Q: The target is [Ribosomal protein bS18]-alanine N-acetyltransferase from Betaproteobacteria.

Target sequence: MILRPVAYNELPELASLDARANRSPWSLFSYQQSASQPQHQIIGAYDEGGELLGACVFSQVLDEGEILQLCIRYEKQRNGYAYQLLEQICNDLREQQVNQIFLEVMVGNLAAINLYHKIGFNVISTRKNYYNVNGKYIDALVMAKQL

Starting minibinder: MISDEEFREQAQAILNRADEALEEAQEVYLEVKASGEASEEQIAAVKALLYELRLNARDLRRLFQNYG

In silico complex, binder last:
């Protein structure tokens, strides 16, 4: 698995991948907006053949980081790619003097919550009605990891 | 009534302004900290502002995604 920034012309493929992978996917427009932000990074995971396996969008403000979106290609899930991608991002952020990382996750997304616990995130609060999925409001867990 | 495209453009402008404010606040924080002239309390106050701006930018992004 090779990690590198996702190029702007790869964002349509990433958005299509996300739409099949997540309950609350980012649109192409959201990925493009994020790519224009200097504090954001979009890091892709690629196989040895150059196929995009997934990506993580994250930001850094001073000594705090935030995971904004994570997706792994639906057909490639349950192979440990999300774990490897996040662990490397956490290590890179630690080298840049980040000491805490935060994220939000839908309360019912048990697979993602379990992954985040394995990496060392813990729930620190809840945000009511944070997500709107087809008119249905869903709470978010706020999770944090000390680096 | 505005089109979906016009709405996205206006929402993007708002998000860009929020991100610009956050970037400027981060630059101020780094300057204040590097100066050696600020107290720990003053540094913490600027840092707290930065974190509030980060949360606002995140909430604006979520709100946009909830409508899009």
């Amino acid at each position: 698995m090779i990690l590198r920034p996702v190029a702007y012309n790869e964002l349509p493929e990433l958005a299509s991948l996300d739409a099949r992978a997540n309950r609350s996917p980012w649109s192409l427009f959201s990925y493009q907006q994020s790519a224009s932000q200097p504090q954001h990074q979009i890091i892709g995971a690629y196989d040895e053949g150059g196929e995009l396996l997934g990506a993580c969008v994250f930001s850094q403000v001073l000594d705090e980081g935030e995971i904004l979106q994570l997706c792994i290609r639906y057909e490639k899930q349950r192979n440990g790619y999300a774990y490897q991608l996040l662990e490397q991002i956490c290590n890179d952020l630690r080298e840049q003097q980040v000491n805490q990382i935060f994220l939000e996750v839908m309360v019912g997304n048990l697979a993602a919550i379990n992954l985040y616990h394995k990496i060392g995130f813990n729930v620190i609060s809840t945000r009511k009605n944070y997500y709107n999925v087809n008119g249905k409001y869903i709470d978010a867990l706020v999770m944090a990891k000390q680096l | 009534m505005i089109s979906d495209e016009e709405f996205r453009e206006q929402a993007q402008a708002i998000l860009n302004r929020a991100d610009e404010a956050l970037e400027e606040a981060q630059e101020v924080y780094l300057e204040v900290k590097a100066s050696g002239e600020a107290s720990e309390e003053q540094i913490a106050a600027v840092k707290a502002l930065l974190y509030e701006l980060r949360l606002n930018a995140r909430d604006l992004r979520r709100l946009f995604q909830n409508y899009g």

A: The structures and outcomes described here are a model's predictions, unverified by measurement.

Q: The binder's N66, on its second helix, hydrogen-bonds to the backbone of target Y130 and N132 and rests against Y131 and N132. With N66→R, is predicted binding tightened or loosened?

A: Loosened, by the look of it. The model cannot place this design with confidence, so its contacts are unknown. Asparagine's short amide suits backbone hydrogen bonds, and arginine may overshoot them. The starting design remains the parent sequence, the best so far, on which each design is built.

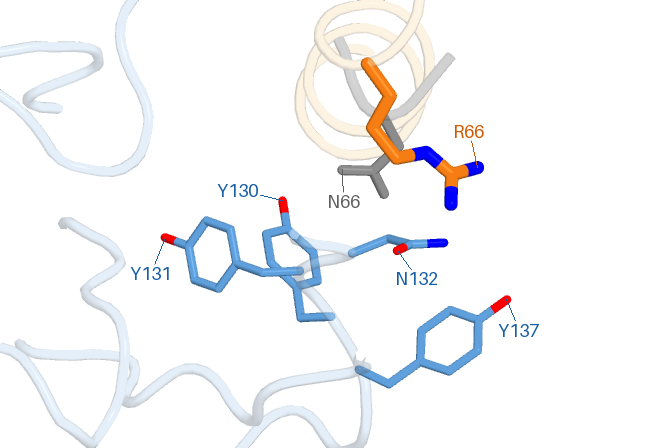
N66→R near target Y130, Y131 and N132, with the old side chain gray, the new one orange and target residues blue. Dashes in these pictures mark polar contacts in a single prediction; the text counts only contacts that most of the models share.

Q: Binder R62 hydrogen-bonds to target S24 and lies against Y130 and Y131, while binder Q65 leans on target W26. Does computed binding rise after R62→F and Q65→E?

A: No, it falls, and no reliable arrangement emerges. Phenylalanine cannot supply arginine's hydrogen bond, which may matter, but either substitution could be responsible.

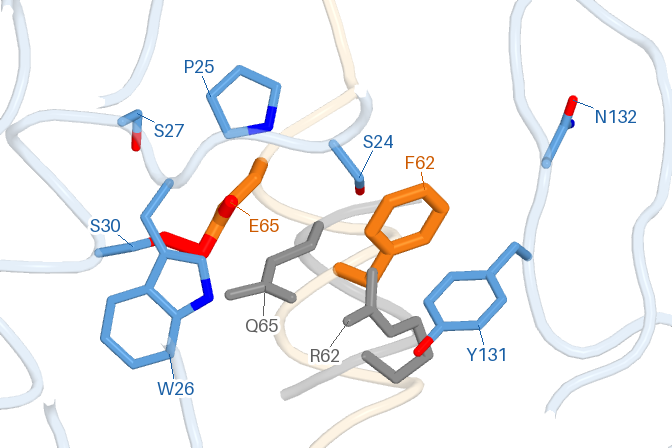
R62→F and Q65→E, with target S24, W26 and Y131.

Q: Binder D59 forms a salt bridge with target R127, and binder Q65 contacts target W26. How does D59→P with Q65→K rate: better binder, worse or equivalent?

A: Worse, in the prediction, with the docking left uncertain. Proline removes the negative charge and probably distorts the second helix, though lysine's share cannot be separated out.

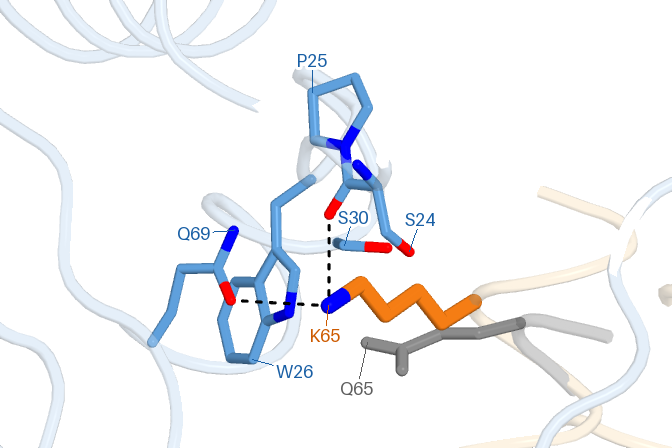
Q65→K, with target P25, W26 and S30.

Q: On the binder's first helix, E23 sits against target P38. Would E23→D hurt the modelled grip?

A: No, binding should hold steady. The shorter aspartate only grazes target P38 and Q39, and binder D19 loses its hydrogen bond to target Q33. Those contacts seem dispensable here, but with no gain the parent sequence keeps E23.

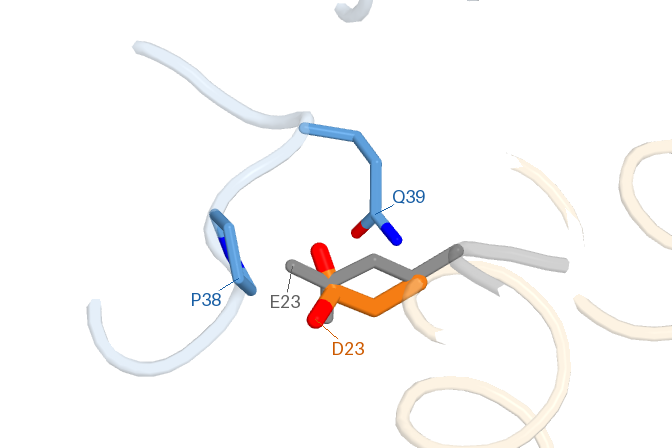
E23→D beside target P38 and Q39.

Q: Binder L22 brushes target Q39 and V61, and binder R62 engages target S24, Y130 and Y131. Does a design with L22→N and R62→K hold on more tightly?

A: Seemingly not; its predicted grip loosens, and its position on the target is unclear. Lysine keeps the charge but lacks arginine's flat, hydrogen-bonding tip. Asparagine also favors a helix less than leucine does, so either could contribute.

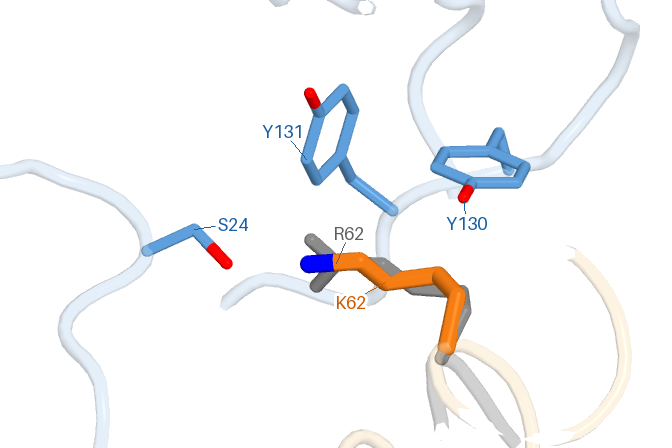
R62→K, with target S24, Y130 and Y131.

Q: Binder R8, early in the first helix, has no lasting contact with the target. With R8→H, is predicted binding tightened or loosened?

A: Seemingly neither. Histidine just skims target F29, probably too lightly to matter, and R8 stays.

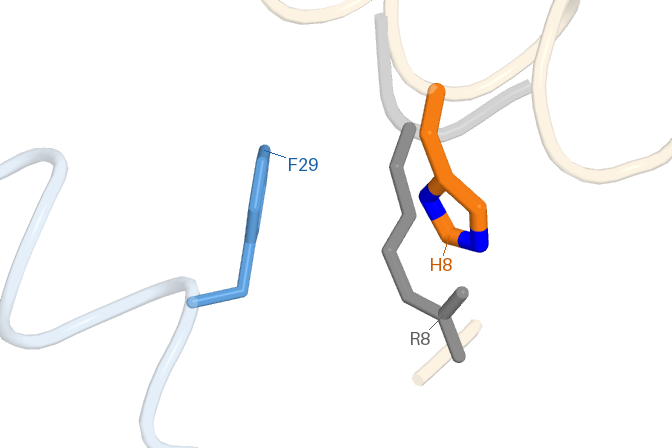
R8→H near target F29.

Q: Binder L22 lies lightly against target Q39 and V61, and binder Q65 against target W26. Does computed binding rise after L22→N and Q65→W?

A: No, it falls, and the model finds no trustworthy placement. Tryptophan may crowd target W26. However, both designs containing L22→N fare worse, so the asparagine is also a suspect.

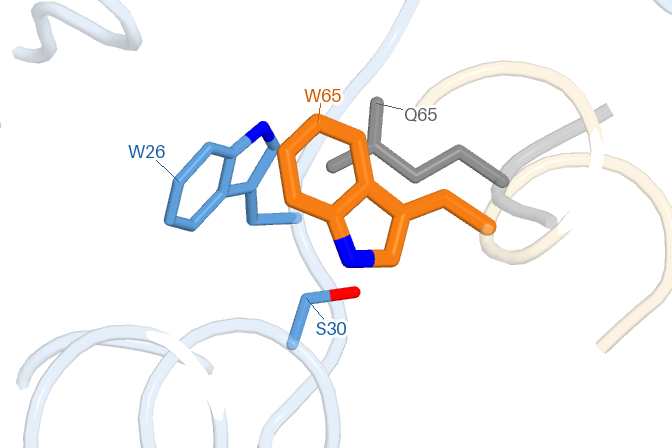
Q65→W, with target W26 and S30.

Q: Binder L55, midway along the second helix, makes no consistent target contact. Is the L55→D design a better binder, a worse one or equivalent?

A: Better, as modelled, and it becomes the parent sequence. The contacts do not explain why, since the aspartate sits near target E66, a like charge. Binder Y51 gains contact with target L62, but binder R58 stops packing against target E104, binder R61 leaves target W26, and binder R62 loses its hydrogen bond to target S24.

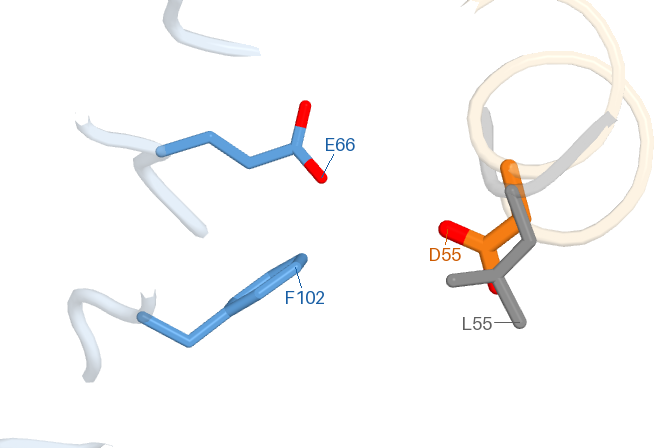
L55→D, with target E66 and F102.

Q: Binder D19 now hydrogen-bonds to target Q33 and Q37, and binder Q26 only grazes target V61. Would D19→H with Q26→M hurt the grip?

A: No, it is expected to improve it, and both are carried forward. Histidine rests on target Q37 without those hydrogen bonds, and methionine lightly touches target V61 and L62. Binder R61 regains target W26, while binder R58 stops packing against target E66. Methionine plausibly suits the greasy V61 and L62 better than an amide does, but neither substitution is tested alone.

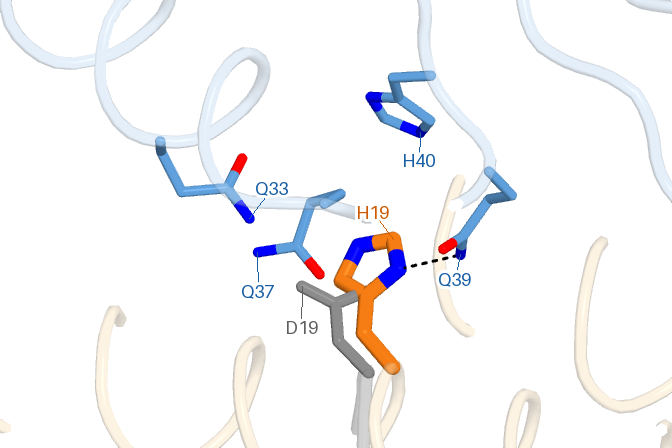
D19→H, with target Q33, Q37, Q39 and H40.

Q: Binder Q12 lies against target F29 and Q33, and binder L22 now against target V61. Does a design with Q12→S and L22→I hold on more tightly?

A: Seemingly yes, by prediction, and it is the new parent sequence. Serine keeps the contact with target F29, and isoleucine meets target Q39. Binder H19 and E23 gain hydrogen bonds to that Q39, and H19 also reaches target H40. Together the substitutions may let the first helix settle closer to this loop.

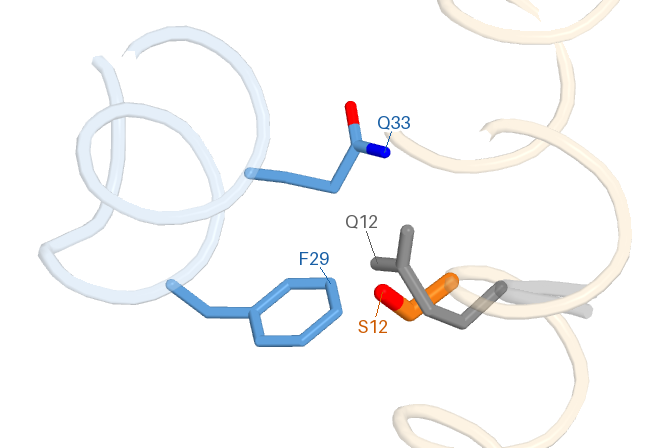
Q12→S, with target F29 and Q33.

Q: Binder Q65 still rests on target W26. With Q65→D alone, is predicted binding tightened or loosened?

A: Apparently neither, so the parent sequence is unchanged. Aspartate hydrogen-bonds to target S27, including its backbone, and to S30. Binder A11 and L15 replace S12 against target F29, and binder M26 packs against target V61. Meanwhile binder R62 loses target Y131, and binder N66 its backbone bond to target Y130. Gains and losses may cancel.

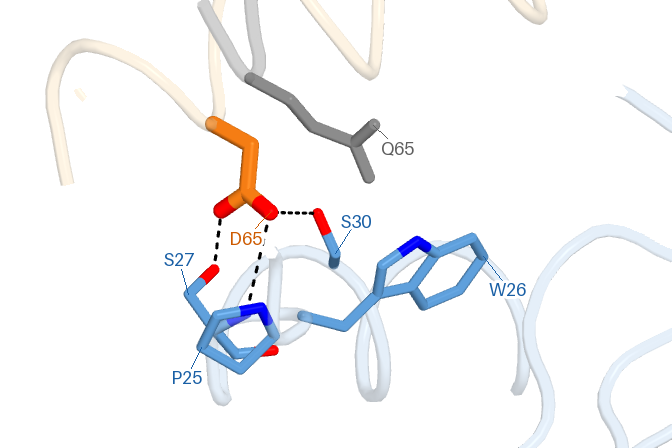
Q65→D, with target W26, S27 and S30.

Q: Binder R8 now touches target F29. Binder R58 forms salt bridges with target E66 and E104, close to the positive R127. Does computed binding rise after R8→Y and R58→W?

A: No, it falls sharply. Tyrosine keeps the contact with target F29, while tryptophan packs against target W26 and L68 and hydrogen-bonds to Y130. Binder H19 and R61 gain hydrogen bonds, and binder N16 loses one to target Q33. The likeliest cost is leaving the target's glutamates without R58's positive charge, although tyrosine may contribute.

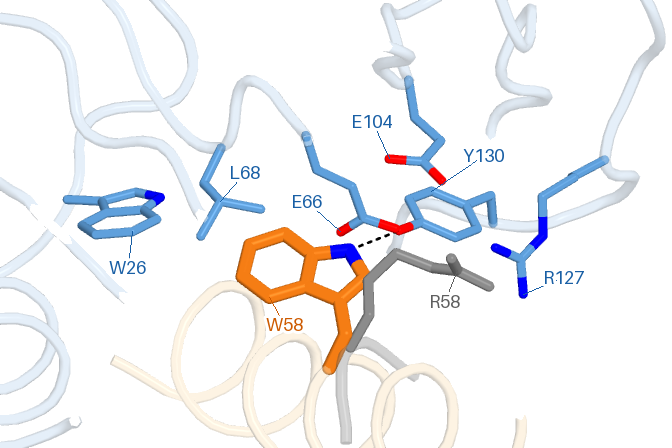
R58→W, with target W26, E66, L68, E104, R127 and Y130.

Q: Binder R58 pairs with those glutamates, and binder N66 bonds to the backbone of target Y130 and N132. Is R58→L with N66→K better, worse or equivalent?

A: A worse binder, the model suggests. Leucine touches target L68 but cannot form salt bridges, and lysine finds no stable partner. Binder R54 also stops packing against target E66, and binder R62 against target Y131. Losing either set of polar contacts could explain the decline.

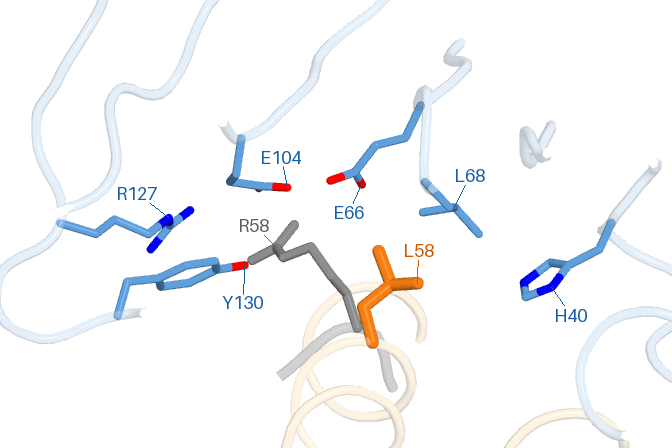
R58→L, with target E66, L68 and E104.

Q: Binder F64 has no steady target contact in this parent sequence, while binder N66 holds the target's Y130 to N132 stretch. Would F64→W with N66→M hurt the grip?

A: Yes, it is predicted to weaken binding. Tryptophan reaches target F29, and methionine lies against target N132 without the backbone hydrogen bonds. Their loss is a plausible cause, consistent with the result for N66→R alone.

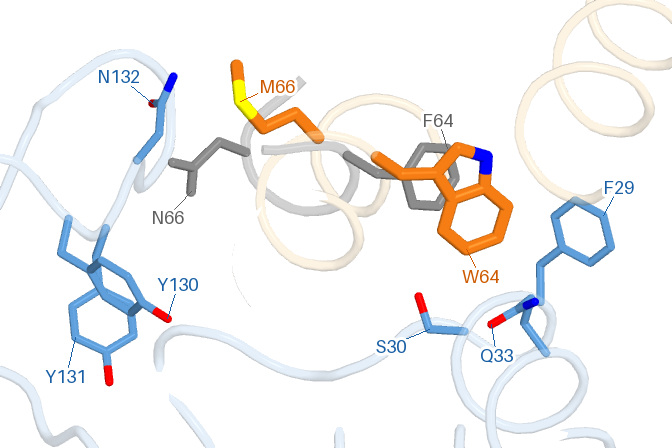
F64→W and N66→M, with target F29, Y130, Y131 and N132.

Q: Binder R8 contacts target F29, and binder L50 target V61 and L62. Binder R54 lies against target V61 and E66 and pairs with E64, while binder R58 pairs with target E66 and E104. Does a design with R8→K, L50→I, R54→E and R58→V hold on more tightly?

A: Seemingly not; its modelled grip loosens. Lysine only skims target F29, isoleucine keeps just L62, glutamate touches V61 and hydrogen-bonds to H40, and valine meets L68. Contacts along the first helix also shift. Removing both arginines and adding a negative charge probably suits the acidic patch poorly, though no substitution is isolated.

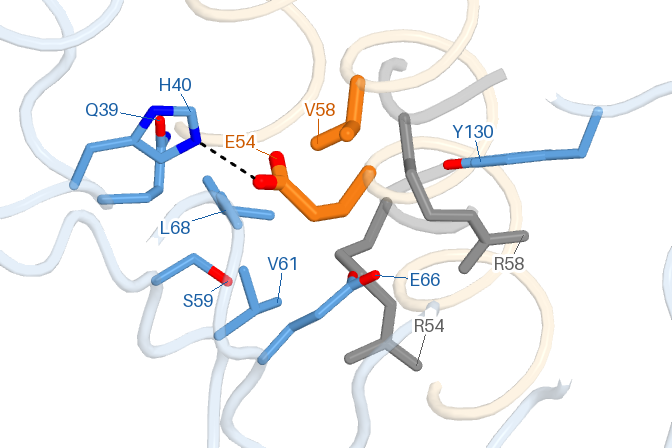
R54→E and R58→V, with target H40, V61, E66 and L68.

Q: Binder N16 hydrogen-bonds to target Q33 and Q37. Binder Y51 lies against target V61, L62 and E64 and hydrogen-bonds to D63. Binder Q65 rests on target W26, and the binder's terminal G68 has no steady contact. With N16→D, Y51→L, Q65→D and G68→L, is predicted binding tightened or loosened?

A: Tightened, by the look of it, and all are kept. Binder D16 retains the bonds to target Q33 and Q37, and binder L51 keeps target V61 and E64 but gives up L62 and D63. Binder D65 bonds to target S27 and S30, again with binder R62 losing target Y131 and binder N66 its backbone bond to target Y130. Binder L68 joins A11 and L15 around target F29. Covering that ring may help. Q65→D alone is neutral, so the gain probably involves the other substitutions or their combination.

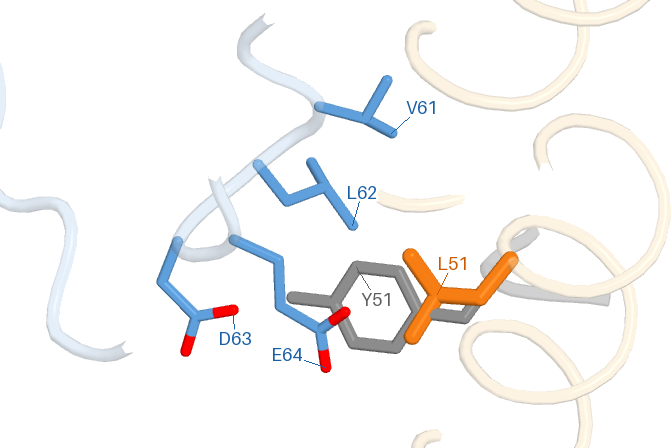
Y51→L, with target V61, L62, D63 and E64.

Q: Which design is best overall?

A: That last one, which is predicted to bind far better than the start, with a confidently modelled interface.

Its sequence: MISDEEFREQASAILDRAHEAIEEAMEVYLEVKASGEASEEQIAAVKALLLELRDNARDLRRLFDNYL

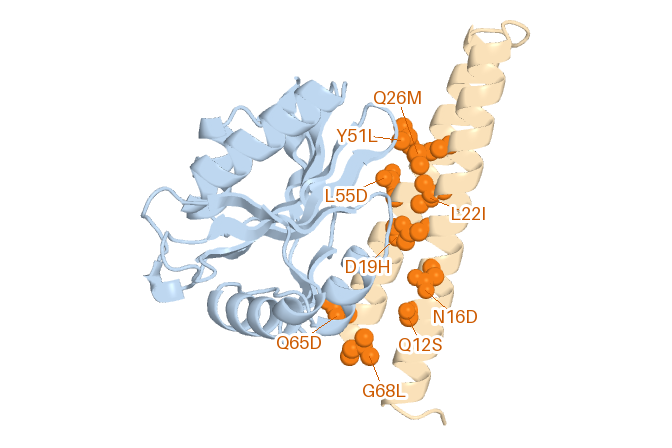
The final complex, with the target pale blue, the binder pale orange and side chains that differ from the start as orange spheres.

Q: What does this target want from a binder?

A: The predictions favor arginines at binder positions 54 and 58, facing target E64, E66 and E104, with binder K47 pairing with target D63. They also favor keeping binder R62, which bonds to target Y130, and binder N66, although the latter has no steady contact in the final design.

Nonpolar side chains appear to suit two patches: binder A11, L15 and L68 around target F29, and binder M26, Y29, L50 and L51 over target V61 and L62. Hydrogen-bonding side chains fit at binder 12, 16, 19 and 23, along target Q33, Q37 and Q39, and at binder 65, beside target S27 and S30. Aspartate is favored at binder 55 for unclear reasons.

The predictions argue against hydrophobic replacements for binder R58, longer side chains at binder 66, proline inside the second helix and asparagine at binder 22. Most of these warnings come from combined substitutions, so the blame on any one is tentative.